Substitutions in an antibody Fv designed against Rpo5

The target was Rpo5, a subunit of the DNA-directed RNA polymerase of the archaeon Nitrosopumilus maritimus. The site spanned strands, loops and helical segments, and combined hydrophobic patches with charged side chains. All structures and binding outcomes described here were predicted by computation, not measured.

Target sequence: MATKKNQILVPDHIYVPKHEIISKTEAEEVLKKYNCKPTELPLIFVNDPAILGLGVKPGDMIKITRKSPTAGEGLYYRYVVEV

Starting design: VH: QVQLVQSGAEVKKPGSSVKVSCKASGGNFIEHPMHWVRQAPGQGLEWMGGIDLVLGRIDYNQRFKGRVTITADESTSTAYMELSSLRSEDTAVYYCARGDNTAKRGFYIAYWGQGTLVTVSS VL: DIVMTQTPLSLSVTPGQPASISCRSSQSLGKSKEFILLHWYLQKPGQSPQLLIYFASKRASGVPDRFSGSGSGTDFTLKISRVEAEDVGVYYCMQQSQLSATFGQGTKLEIK

Numbering ran sequentially along each chain. Binder residues are labelled heavy or light, and unlabelled residues belong to Rpo5. Each trial began from the best design so far, called the parent sequence.

Trial 1 introduced light p.Leu37Phe in CDR-L1, where the leucine lay against Phe45 and Val83. It was predicted to be harmful, though with some doubt. The ring additionally reached Leu43 and Val81, but the binder shifted and lost heavy-chain contacts with Ile14 and Leu43, suggesting that the bulk was poorly accommodated.

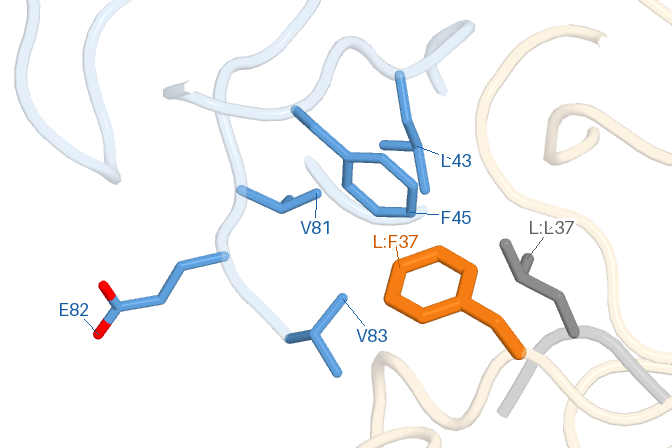
Light p.Leu37Phe, with the old side chain in gray, the new in orange, and target Leu43, Phe45, Val81 and Val83 in blue. In every panel, a dashed line is a polar contact in that particular model; only those that persist from model to model count as bonds in the text.

In trial 2, heavy p.Ile58Thr replaced a CDR-H2 residue resting on Ile14. The prediction was that this was probably harmful. In a shifted pose, threonine touched Leu9 and hydrogen-bonded to the Met1 backbone, which may not have repaid the lost hydrophobic contact.

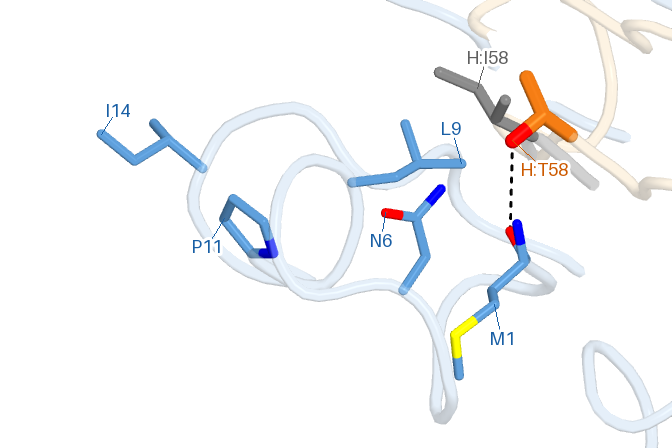
Heavy p.Ile58Thr with target Met1, Leu9 and Ile14.

Trial 3 combined heavy p.Glu31Asp + p.Ala103Leu + p.Ala110Asp. The CDR-H1 glutamate had grazed Pro42, Tyr76 and Arg78, while neither CDR-H3 alanine had a stable contact. The set was predicted to be harmless but brought no gain, and was dropped. As the pose moved, heavy Asp31 hydrogen-bonded to Tyr76, heavy Leu103 met Tyr34, Leu41 and Pro42, and heavy Asp110 stayed free. Extra contacts alone were evidently insufficient.

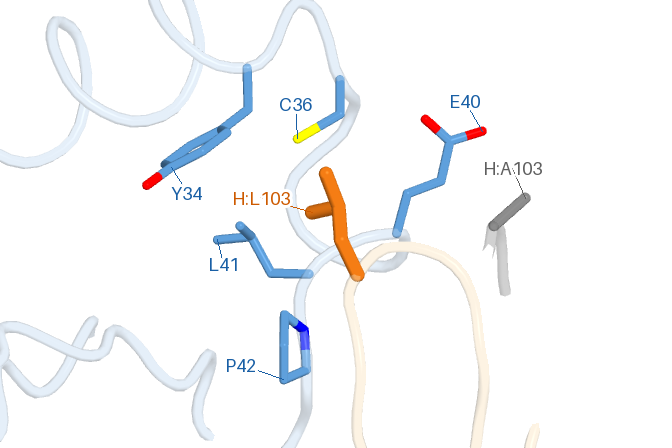
Heavy p.Ala103Leu with target Tyr34, Leu41 and Pro42, the old binder overlaid on the new pose.

Trial 4 made light p.Ser97Leu in CDR-L3, where serine only brushed Phe45. Its predicted effect was neutral, and the parent sequence stood. Leucine settled against Phe45, but the pose shifted and light Leu37 lost Val83, perhaps cancelling the benefit.

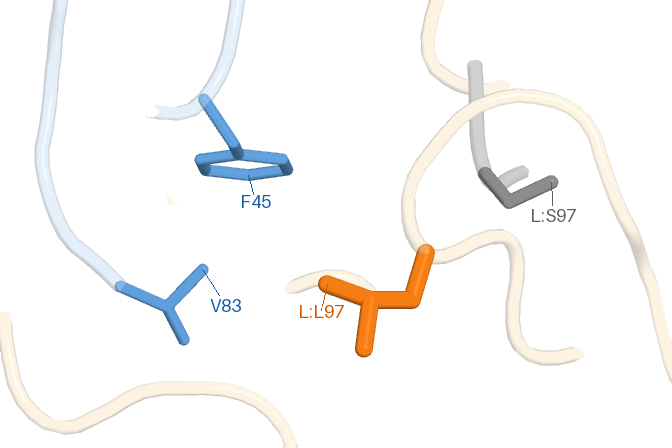
Light p.Ser97Leu with target Phe45 and Val83.

Trial 5, heavy p.Ile58Val, shortened the side chain resting on Ile14. This was predicted to be harmful. Valine lay against Val10 and Pro11 in an altered pose. Since both valine and threonine lost Ile14, the length of isoleucine probably mattered in this parent sequence.

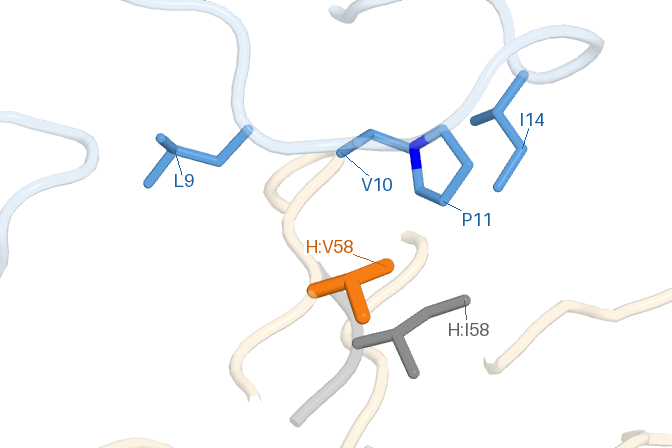
Heavy p.Ile58Val with target Val10, Pro11 and Ile14.

Trial 6 joined heavy p.Ile30Val + heavy p.Ala103Leu + light p.Lys31Ser + light p.Ser97Leu. The CDR-H1 isoleucine had leaned on Arg66, and the alanine had no steady partner. The CDR-L1 lysine had skimmed Glu82 and Val83, and the serine Phe45. Predicted to be slightly helpful, all four were carried forward. In the shifted pose, heavy Val30 kept Arg66, heavy Leu103 covered Tyr34 and Leu41, light Ser31 was free, and light Leu97 met Phe45 and Val83. Added hydrophobic burial was a plausible cause, although both leucines had appeared earlier without benefit.

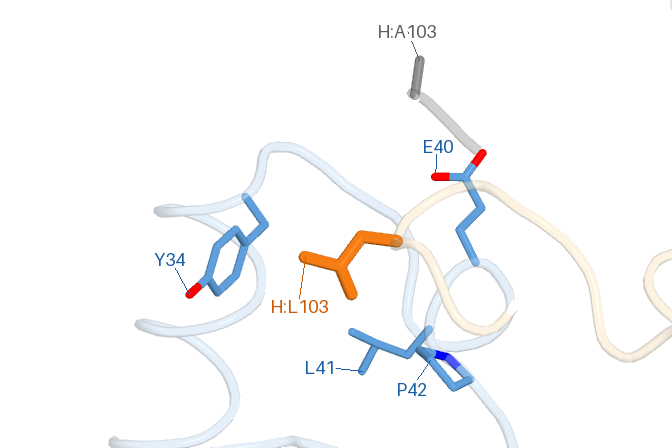
Heavy p.Ala103Leu with target Tyr34 and Leu41, the old binder superposed on the new pose.

In trial 7, heavy p.Phe107Ser removed a CDR-H3 ring that lay on Phe45. The substitution was predicted to be harmless, but offered no advantage and was not kept. Serine touched Pro42 instead, and the ring appeared dispensable, possibly because the light chain also covered Phe45.

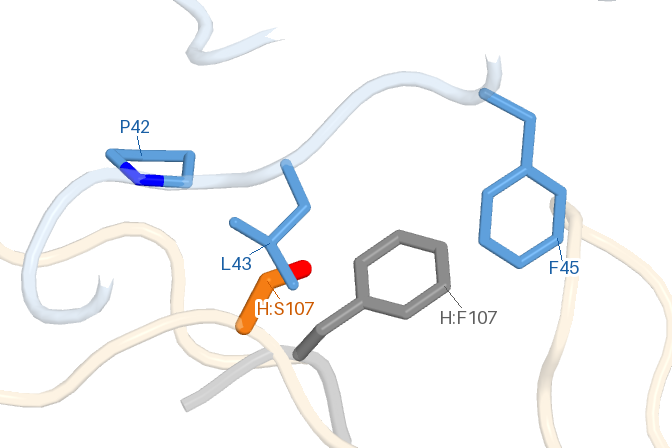
Heavy p.Phe107Ser with target Pro42, Leu43 and Phe45.

Trial 8 tested heavy p.Val30Glu, where valine contacted Arg66. Predicted binding was essentially unchanged, so valine stayed. Glutamate formed a salt bridge with Arg66 and hydrogen bonds to Ser68 and Tyr76. The cost of desolvating it, or the loss of CDR-H2 packing against Ile44, Asp48 and Ala50, may have offset these.

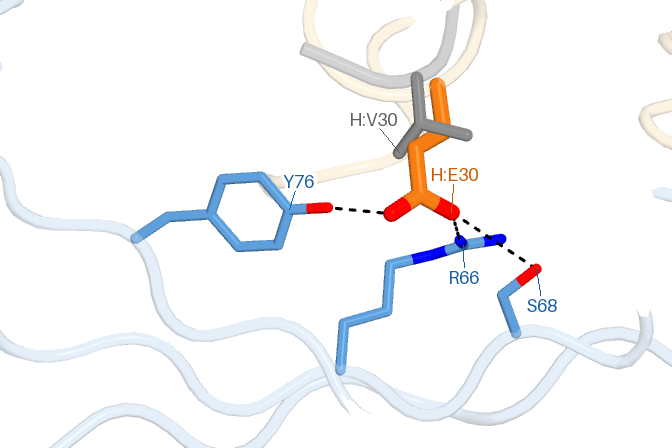
Heavy p.Val30Glu with target Arg66, Ser68 and Tyr76.

Trial 9 paired heavy p.Thr102Ser + p.Phe107Asn in CDR-H3, where threonine had grazed Glu40 and phenylalanine lay on Phe45. The pair was predicted to be merely harmless and was set aside. Neither new residue held a contact, and the binder moved, apparently trading CDR-H3 contacts at Tyr34 and Pro42 for CDR-H2 contacts at Leu9 and His19.

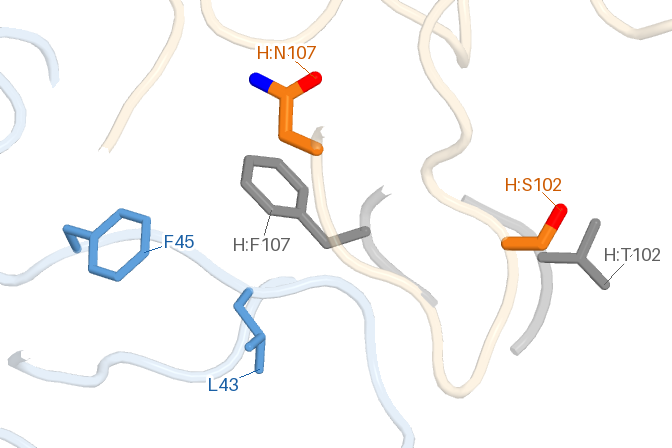
Heavy p.Thr102Ser + p.Phe107Asn with target Leu43 and Phe45.

Trial 10 made heavy p.Phe107Asn alone, again removing the ring from Phe45. This was predicted to be slightly helpful and entered the parent sequence. Asparagine hydrogen-bonded to the Leu43 backbone, and the heavy Leu55 backbone bonded to His19. The asparagine bond, absent in trials 7 and 9, may explain the small gain.

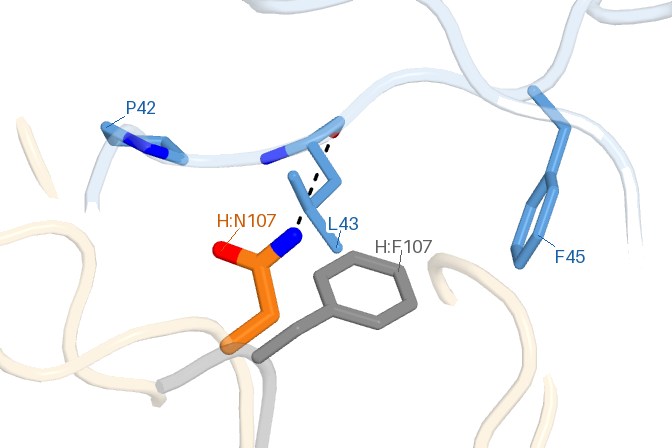
Heavy p.Phe107Asn with target Pro42, Leu43 and Phe45.

Trial 11 altered CDR-H3 with heavy p.Gly99Gln + p.Asn101Leu + p.Thr102Ser. Of the old residues, only the asparagine had a steady partner, Pro42. The combination was predicted to be helpful and was retained. Heavy Leu101 rested on Pro42, heavy Ser102 brushed Glu40, and heavy Gln99 made no lasting contact, while heavy Asp52 gained a salt bridge with Arg78. Leucine plausibly suited the nonpolar proline ring better, but its contribution was not isolated.

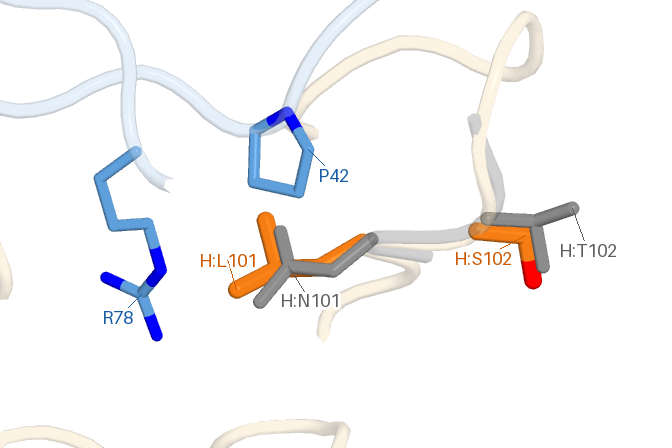
Heavy p.Asn101Leu + p.Thr102Ser with target Pro42 and Arg78.

Trial 12 combined heavy p.Glu31Asp + p.Ile58Thr. By then the glutamate lay on Tyr76, and the isoleucine touched Leu9 and shared a backbone hydrogen bond with Gln7. The pair was neutral in the prediction and was not adopted. Aspartate only skimmed Tyr76 and Arg78, and threonine disengaged. Heavy Ile58 may have mattered less once it no longer rested on Ile14.

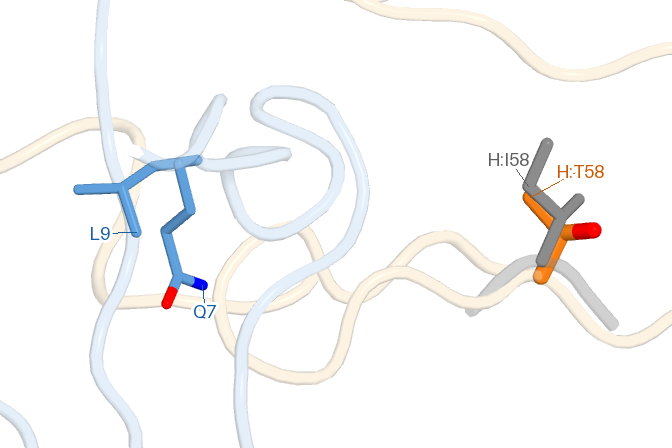
Heavy p.Ile58Thr with target Gln7 and Leu9.

In trial 13, heavy p.Glu31Tyr + p.Ile51Phe replaced the glutamate on Tyr76 and a CDR-H2 isoleucine on Leu9. A slightly helpful effect was predicted, and both were kept. Tyrosine spanned Pro42 and Tyr76, whereas phenylalanine had no stable target contact. Nearby, heavy Val54 gained Arg78 and heavy Leu55 gained Ile64. Either the broad tyrosine ring or an adjustment of CDR-H2 could have been responsible.

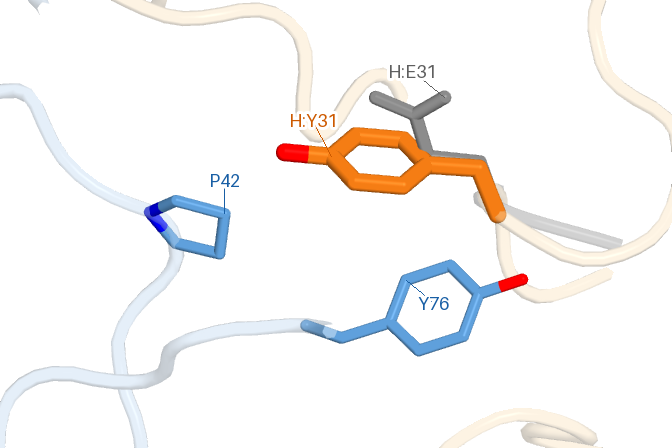
Heavy p.Glu31Tyr with target Pro42 and Tyr76.

Trial 14 comprised heavy p.Tyr31Asp + light p.Lys58Asn + light p.Gln98Leu. The tyrosine had covered Pro42 and Tyr76, the CDR-L2 lysine had no steady partner, and the CDR-L3 glutamine had hydrogen-bonded to Asn47. Together they were predicted to be harmful. Heavy Asp31 scarcely reached Tyr76, light Asn58 remained free, and light Leu98 lay on Phe45 without the hydrogen bond. Losing the ring, the bond or both probably explained the decline.

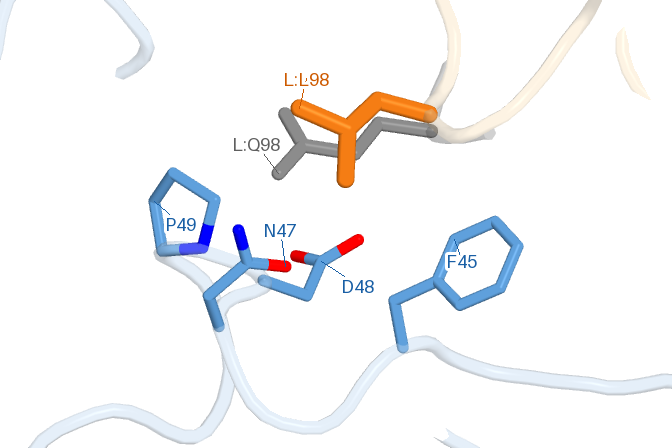
Light p.Gln98Leu with target Phe45 and Asn47.

The best design was that of trial 13. It was predicted to bind far better than the starting design, with moderate confidence in its modelled interface.

Final design: VH: QVQLVQSGAEVKKPGSSVKVSCKASGGNFVYHPMHWVRQAPGQGLEWMGGFDLVLGRIDYNQRFKGRVTITADESTSTAYMELSSLRSEDTAVYYCARQDLSLKRGNYIAYWGQGTLVTVSS VL: DIVMTQTPLSLSVTPGQPASISCRSSQSLGSSKEFILLHWYLQKPGQSPQLLIYFASKRASGVPDRFSGSGSGTDFTLKISRVEAEDVGVYYCMQQLQLSATFGQGTKLEIK

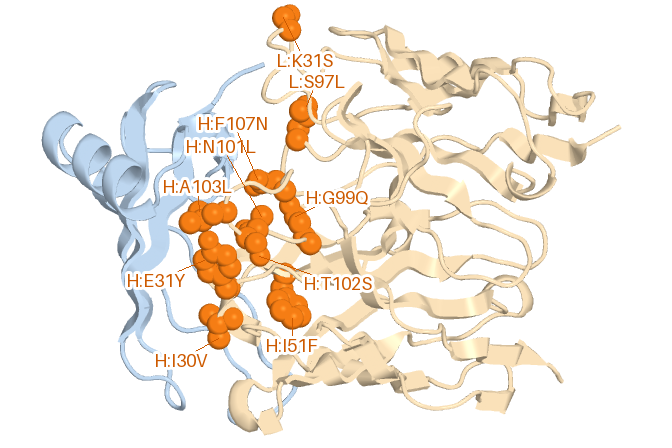
The final complex, with Rpo5 in pale blue, the binder in pale orange and the substituted side chains as orange spheres.

Overall, the predictions favored hydrophobic cover on three patches. Heavy Leu101, Leu103 and Tyr31 covered the area around target Tyr34, Leu41 and Pro42. Heavy Val54 and Leu55 lay over target Ile44, Ile64 and Tyr76, and light Leu37 and Leu97 met target Phe45. Complementary charges accompanied these, pairing heavy Asp52 with Arg78, heavy Arg57 with Asp48, and heavy framework Glu74 with Arg66. Amide side chains at heavy Asn107 and light Gln98 supplied hydrogen bonds. Of the retained substitutions, only heavy p.Phe107Asn was predicted to help on its own, the rest being favored in groups.

The predictions disfavored phenylalanine in place of light Leu37, with some doubt, and shortening heavy Ile58 while it rested on Ile14. They also disfavored the set that removed both the heavy Tyr31 ring and the light Gln98 amide. New contacts often brought no predicted gain when others were lost elsewhere.